The surface that this binder covers, on a death-on-curing family toxin from an Actinomycetota type II toxin-antitoxin system, is largely helical. Its hydrophobic side chains are bordered by a pair of glutamates and by a loop that leads into a helix, where backbone groups are available for hydrogen bonding.

Target sequence: MIKLNVRDVLSLYKIVCSATGGISEIRDIGALESAIYHSYASFEGKDLYETIEEKASRHAYGIIRNHPFLDGNKRTGLFVMLVFLELNGIELKFSQSELVALGTNIAKGTVDSRHIEKWIIRHKEKK

The binder is a 63-residue miniprotein, with two helices joined by an acidic loop.

Starting sequence: GKSVRDELTKRFVEHGLLLFRFSDDDDDDDDDDDDDYDDPEFFKRRRSKLRNGAKEFLKYLEQ

Backbone model:
Amino acid sequence: MIKLNVRDVLSLYKIVCSATGGISEIRDIGALESAIYHSYASFEGKDLYETIEEKASRHAYGIIRNHPFLDGNKRTGLFVMLVFLELNGIELKFSQSELVALGTNIAKGTVDSRHIEKWIIRHKEKK
Amino acid sequence: GKSVRDELTKRFVEHGLLLFRFSDDDDDDDDDDDDDYDDPEFFKRRRSKLRNGAKEFLKYLEQ
Repeated sequence: MIKLNVRDVLSLYKIVCSATGGISEIRDIGALESAIYHSYASFEGKDLYETIEEKASRHAYGIIRNHPFLDGNKRTGLFVMLVFLELNGIELKFSQSELVALGTNIAKGTVDSRHIEKWIIRHKEKK
Repeated sequence: GKSVRDELTKRFVEHGLLLFRFSDDDDDDDDDDDDDYDDPEFFKRRRSKLRNGAKEFLKYLEQ
């Protein structure tokens, strides 16, 4: 499993900001650290989020909900999730409208990590 | 044939382009830095920046 640490996510954030012309500024680095570390958390020697899909869901949820950046939290959270999935061999197929709705619902608090995981599974490319 | 890194770069760009077509920072107002679909040079610039960033990121991960 290829994992993403805080520095990796910051690099991805800078890619997002560079492409939009925005300024890459961190509002709360601790909020980012907490979101990333939680995705790989374990309790009593057992991962809280075992599968690649579960971990990917926590990256998106944690980044968007913890709001670590001044701008681009929704975009970055979704991008980190998609990159994590690709690095670990999971390919998705979805429309832009489906992705926008997912990001909006996470940010509004109407979709939690488990709903994101189901969304990932539903959009997996068939072999 | 193409390398695995080249294929991942293409997929990163595809995902990034979809993300930059909607508003972000949904706290108050979602119309700042609007990614206007009427400017094709804007998409070219974004694609190029995404590609370059993805290449550097993937090289970094191999270390």

All structures and binding outcomes here are computed predictions, and experiments might show something different. Each mutant is made from the current lead, initially the starting design, and compared with it.

## Mutant 1

Changing leucine 19 to phenylalanine and phenylalanine 20 to tyrosine makes the modelled interface deteriorate. In the binder's first helix, Leu19 lies against target Leu78, Phe79 and Leu99, while Phe20 meets target Val16, Ala19, Thr20 and Arg75. Larger side chains may crowd this patch, but the mutant cannot be placed reliably.

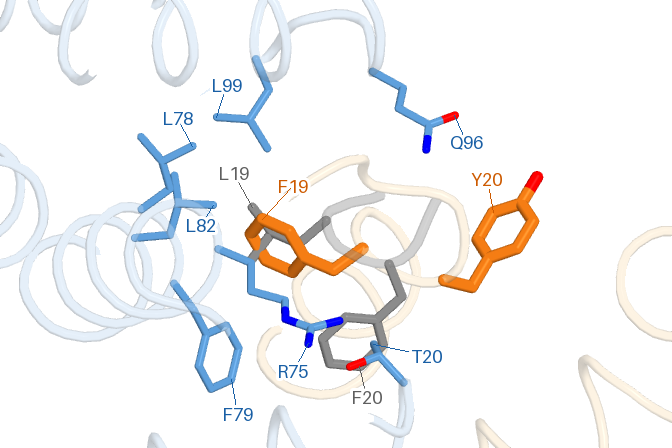
Leucine 19 to phenylalanine and phenylalanine 20 to tyrosine (old gray, new orange), with target Thr20, Leu78 and Phe79 in blue. These views use one predicted model apiece and draw its polar contacts as dashes; only those that persist from model to model count as bonds in the text.

## Mutant 2

With lysine 49 to arginine and leucine 61 to alanine, the design is expected to be a much weaker binder. On the second helix, Lys49 hydrogen-bonds to the backbone of target Ser18, and Leu61 touches target Leu87. Alanine plausibly sacrifices that hydrophobic contact, though no dependable complex emerges to show it.

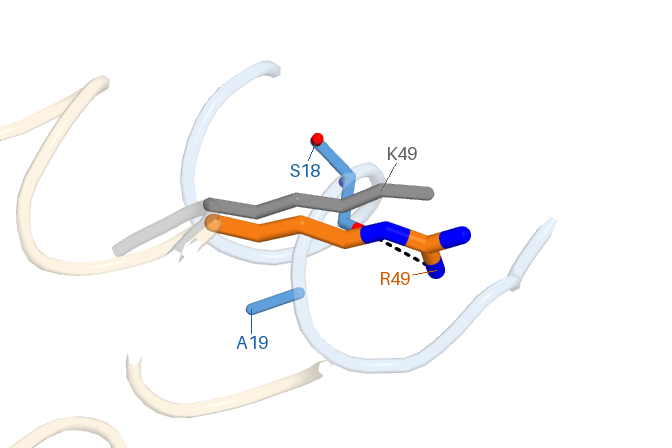
Lysine 49 to arginine, beside target Ser18 and Ala19.

## Mutant 3

Arginine 11 to tyrosine and glycine 16 to isoleucine, both in the first helix, make the modelled interface deteriorate sharply. Binder Arg11 forms salt bridges with target Glu86 and Glu91, which neutral tyrosine cannot supply. Binder Gly16 grazes target Phe79, where isoleucine may lack room. The new contacts are uncertain.

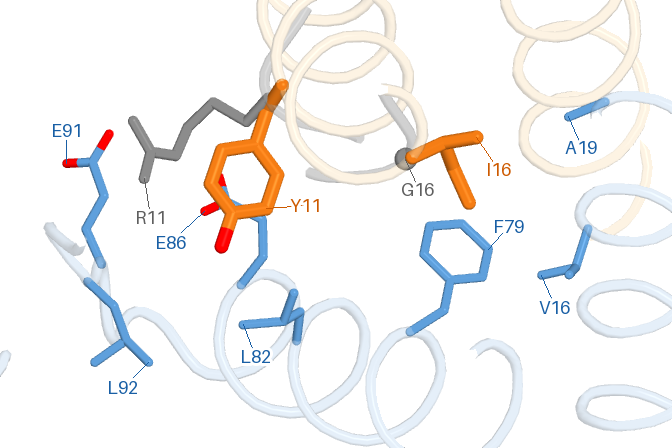
Arginine 11 to tyrosine and glycine 16 to isoleucine, with target Phe79, Glu86 and Glu91.

## Mutant 4

Leucine 19 to tyrosine with phenylalanine 20 to tyrosine is expected to give a far weaker binder. No reliable binding arrangement is found. This mutant differs from the first only at position 19, suggesting that the hydrophobic patch around target Leu78 and Phe79 tolerates a ring even less when it carries a hydroxyl.

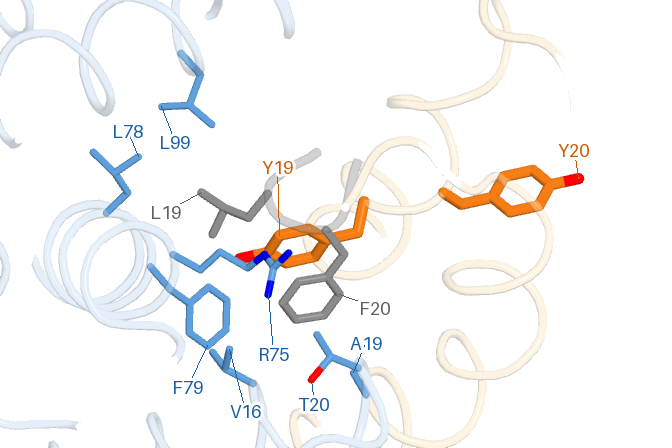
Leucine 19 and phenylalanine 20 to tyrosine, overlaid on the lead near target Ala19, Leu78 and Phe79.

## Mutant 5

After phenylalanine 12 to aspartate and arginine 21 to phenylalanine, the modelled interface deteriorates greatly. In the lead's first helix, Phe12 covers target Val83 and Leu87, and Arg21 rests against target Gln96. The mutant's placement is unresolved, but burying aspartate's charge against hydrophobic residues would probably be costly.

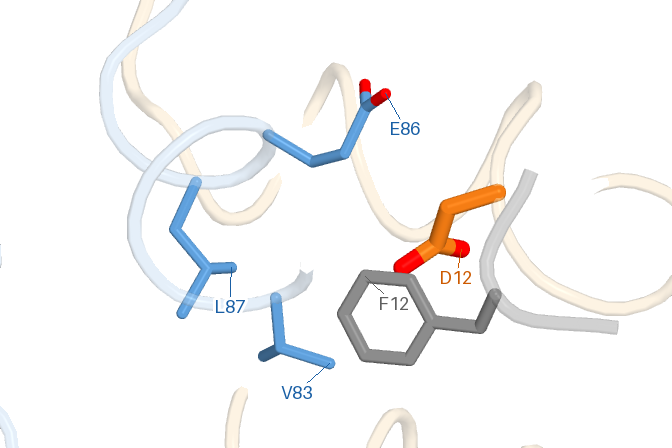
Phenylalanine 12 to aspartate, overlaid on the lead near target Val83, Glu86 and Leu87.

## Mutant 6

Combining arginine 11 to tyrosine with serine 23 to glutamine is expected to produce a much weaker binder. The charge facing target Glu86 and Glu91 is again removed. Binder Ser23, in the loop, makes a backbone hydrogen bond to target Lys74; without a trustworthy structure, the fate of that bond is unknown.

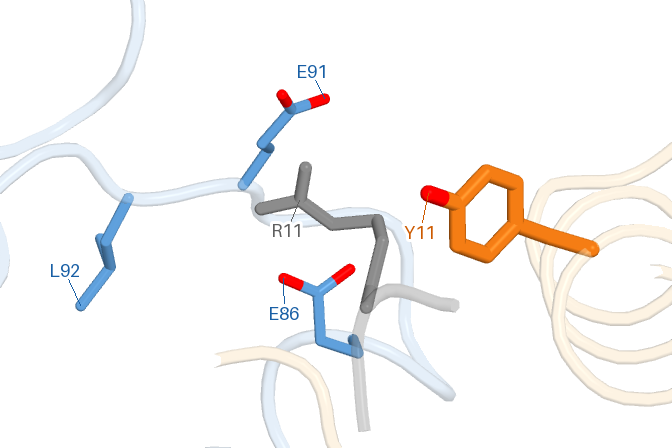
Arginine 11 to tyrosine, overlaid on the lead near target Glu86, Glu91 and Leu92.

## Mutant 7

The loop replacements serine 23 to threonine and tyrosine 37 to threonine leave the modelled interface about as good as before, so the lead stays. Binder Thr23 loses the bond to target Lys74, and binder Lys49 slips off target Ala19. Position 37 makes no lasting contact either way. The contacts do not explain why these losses cost so little.

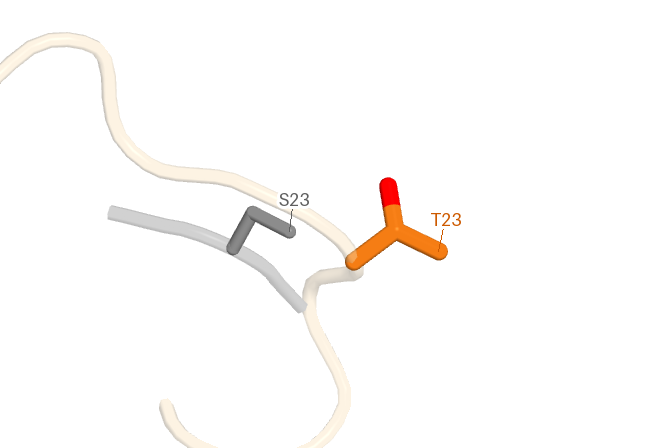
Serine 23 to threonine, with the old binder overlaid on the new and no target residue close enough to draw.

## Mutant 8

With phenylalanine 12 to leucine and leucine 18 to serine, predicted binding is essentially unchanged, and neither replacement is kept. Binder Leu12 retains target Val83 and exchanges Leu87 for Glu86. Further along the first helix, Ser18 gives up leucine's packing against target Phe94 and Gln96 and its backbone bond to Gln96. A new contact between binder Phe22 and target Lys74 may partly compensate.

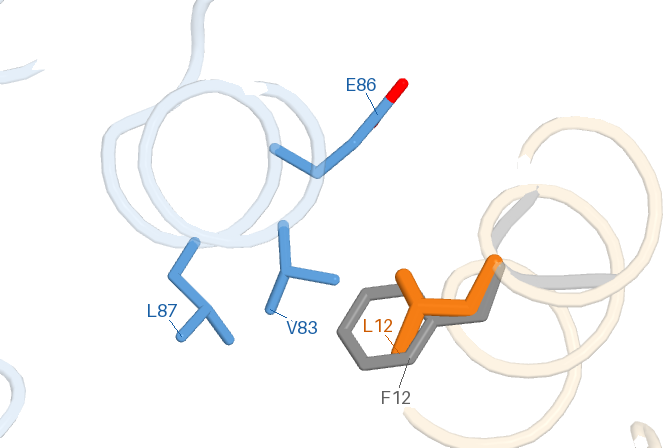
Phenylalanine 12 to leucine, with target Val83, Glu86 and Leu87.

## Mutant 9

Phenylalanine 20 to leucine and aspartate 24 to glutamate are expected to give a comparable binder, and the lead stands. Binder Leu20 keeps only target Ala19 and Thr20. In the loop, Asp24 hydrogen-bonds to the target backbone from Gly72 to Arg75, whereas Glu24 merely brushes Arg75. These thinner contacts do not account for the even result.

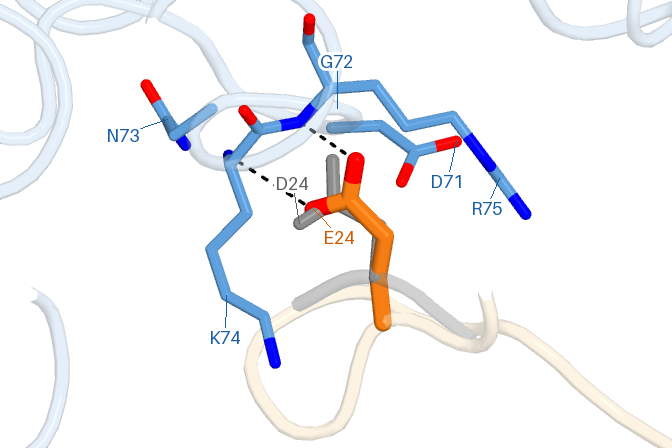
Aspartate 24 to glutamate, beside target Asp71 through Arg75.

## Mutant 10

Changing leucine 18 to glutamine and phenylalanine 22 to tyrosine makes little difference to predicted binding, so neither is retained. Binder Gln18 holds target Gln96 but loses Phe94. At the start of the binder's loop, the ring at 22 shifts from target Arg75 and Leu78 toward Gln96 and Ser97, still touching Val100. Both positions keep their backbone hydrogen bonds, which may explain the tolerance.

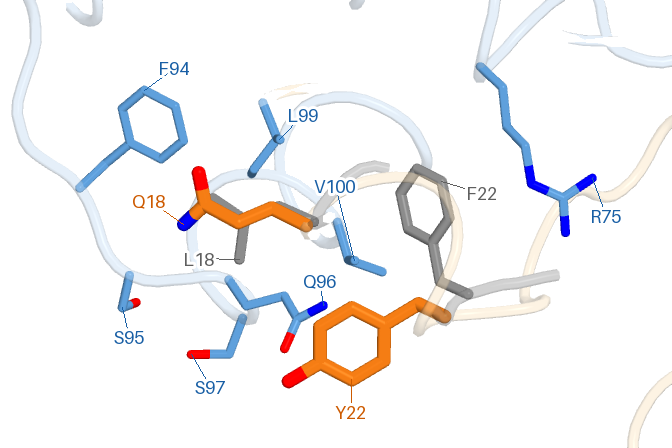
Leucine 18 to glutamine and phenylalanine 22 to tyrosine, with target Arg75, Phe94, Gln96 and Val100.

## Mutant 11

With phenylalanine 12 to leucine and phenylalanine 22 to valine, the modelled interface improves, and this mutant becomes the current lead. Binder Leu12 again meets target Val83 and Glu86. Val22 preserves the contacts with target Arg75, Leu78 and Val100 and adds Lys74. Binder Asp24 gains a salt bridge to target Arg75, while Lys49 loses its bond to target Ser18. Compact valine may seat the loop better, but neither replacement is tested alone.

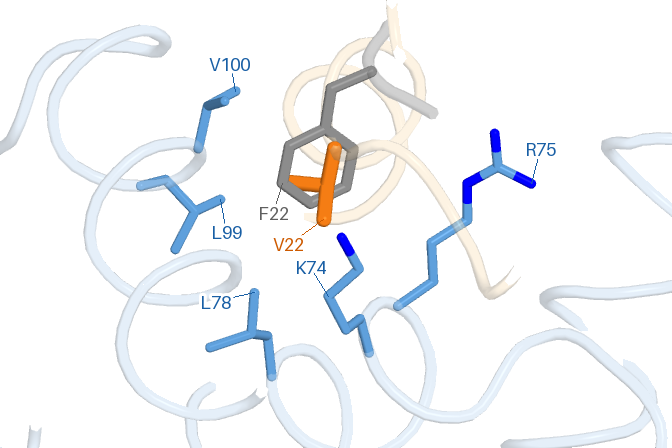
Phenylalanine 22 to valine, among target Lys74, Arg75, Leu78 and Val100.

## Mutant 12

Arginine 21 to proline plus aspartate 24 to glutamate makes the modelled interface deteriorate severely. In the lead, Arg21 touches target Gln96 and Asp24 pairs with target Arg75. The mutant has no convincing placement. Proline, which restricts the backbone and lacks an amide hydrogen, may distort the end of the first helix.

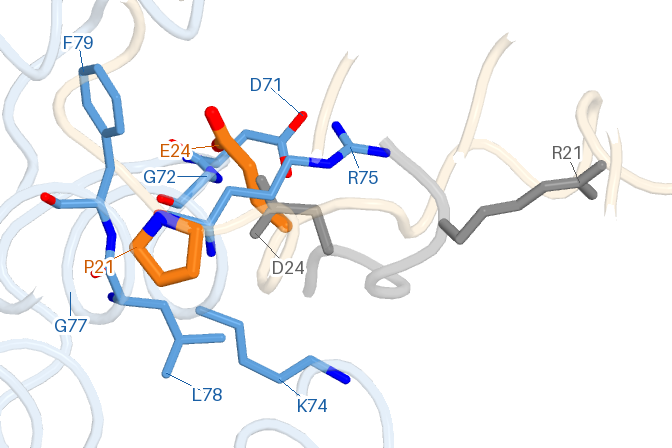
Arginine 21 to proline and aspartate 24 to glutamate, overlaid on the lead near target Gly72, Arg75 and Leu78.

## Mutant 13

The mutant carrying leucine 12 to alanine and phenylalanine 57 to leucine is expected to be a far weaker binder. From the second helix, the lead's Phe57 spans target Asp8, Ser11, Leu12, Ile15 and Val83, and binder Leu12 also touches that valine. Shrinking both probably removes too much hydrophobic packing, although the resulting geometry is uncertain.

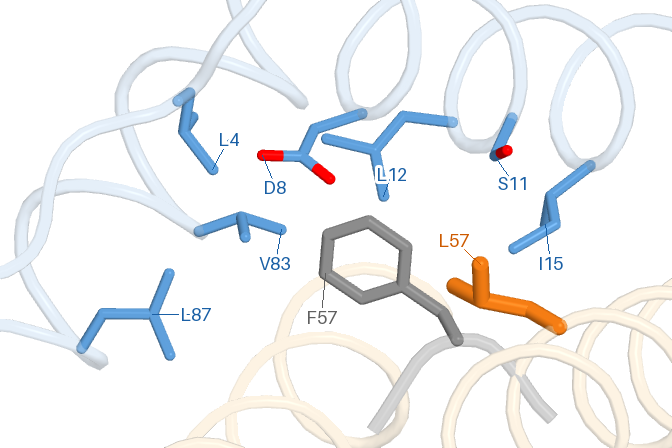
Phenylalanine 57 to leucine, with target Asp8, Ser11, Leu12 and Ile15.

## Mutant 14

On changing arginine 11 to tyrosine and phenylalanine 20 to histidine, the modelled interface deteriorates drastically. Binder Arg11 here forms a salt bridge with target Glu86 and bonds to the backbone of target Leu92, while Phe20 covers target Ala19 and Thr20. No mutant with Tyr11 yields a credible complex, which implicates that replacement, though it always has a companion.

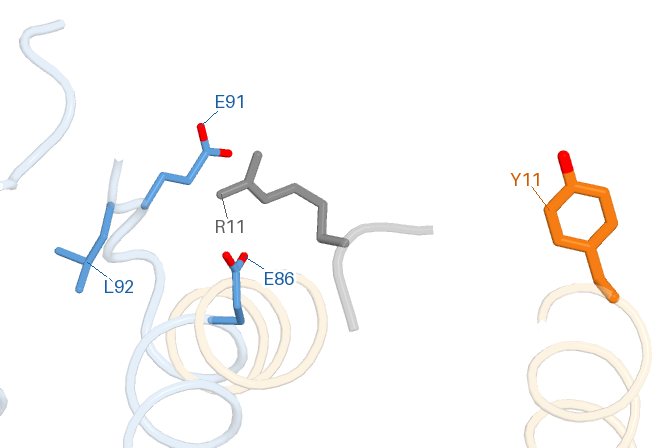
Arginine 11 to tyrosine, superimposed on the lead beside target Glu86, Glu91 and Leu92.

## Mutant 15

Aspartate 24 to glutamate with lysine 49 to isoleucine is expected to give a stronger binder, and both are carried forward. Binder Glu24 keeps the salt bridge to target Arg75 and hydrogen-bonds to the backbone of Asn73, Lys74 and Arg75 instead of Gly72. A carboxylate suits the free amide groups at the start of a helix. Binder Ile49 touches target Ser18 as well as Ala19. Given mutants 9 and 12, any benefit from glutamate seems to depend on its surroundings.

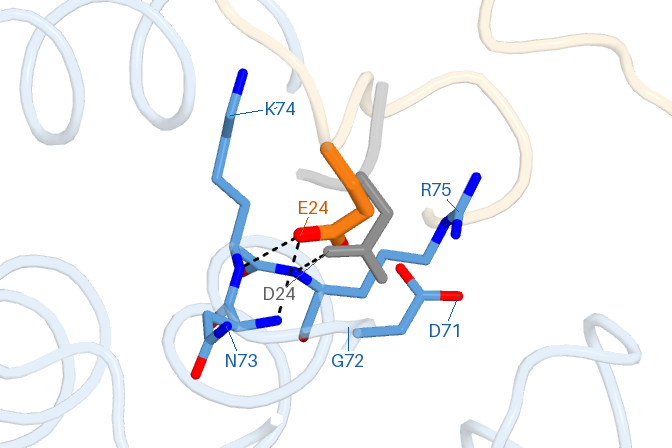
Aspartate 24 to glutamate, with target Gly72, Asn73, Lys74 and Arg75.

## Mutant 16

After leucine 50 to tryptophan and alanine 54 to leucine, both in the second helix, the modelled interface improves, giving a new lead. Binder Leu50 reaches only target Ala19, whereas tryptophan's broad ring also covers Ile15, Val16 and Phe79. Binder Leu54 trades alanine's glancing contact with target Ile15 for packing against Phe79. Binder Phe20 gains a backbone bond to target Arg75, while binder His15 and Phe57 lose some packing. Fuller coverage of the hydrophobic surface probably outweighs those losses.

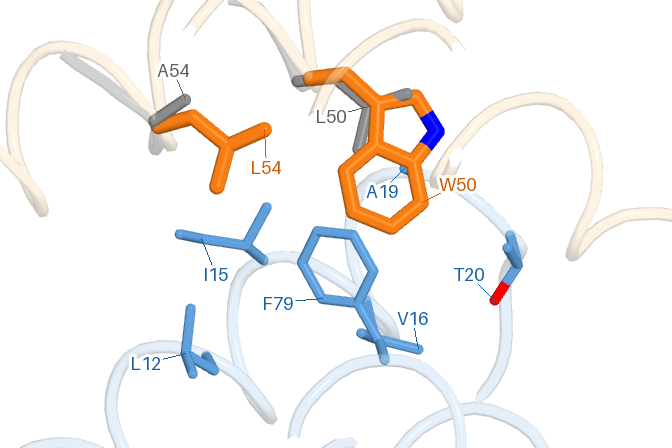
Leucine 50 to tryptophan and alanine 54 to leucine, with target Ile15, Val16, Ala19 and Phe79.

## The resulting design

Mutant 16 is the best overall and is expected to be a much stronger binder than the starting design. It carries Leu12, Val22, Glu24, Ile49, Trp50 and Leu54.

Final sequence: GKSVRDELTKRLVEHGLLLFRVSEDDDDDDDDDDDDYDDPEFFKRRRSIWRNGLKEFLKYLEQ

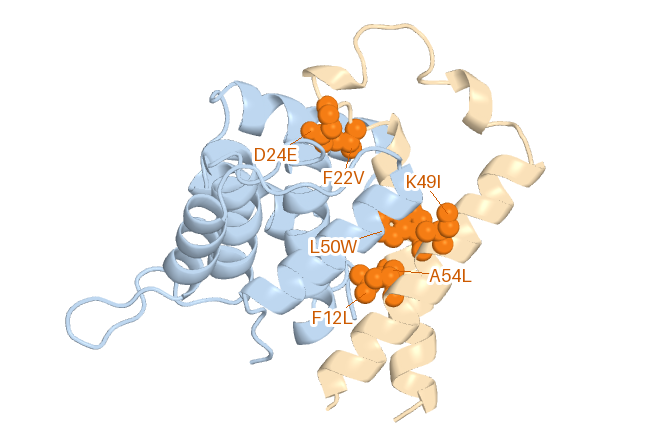
The final complex, with the target pale blue, the binder pale orange and side chains that differ from the start as orange spheres.

The predictions favor a binder that covers this target's hydrophobic surface and anchors at its polar edges. On the first helix, that means arginine at 11 facing the target's glutamates, a substantial hydrophobic residue at 12 and leucine at 19. In the loop, they favor compact valine at 22 and a carboxylate at 24 near the backbone of target Asn73 to Arg75. On the second helix, they favor isoleucine at 49 and large hydrophobic side chains at 50, 54 and 57.

The changes to avoid are tyrosine at 11, aspartate at 12, aromatic rings at 19, proline at 21, alanine at 12 or 61, and a smaller side chain at 57. Because the replacements come in pairs, these preferences for individual positions remain inferences.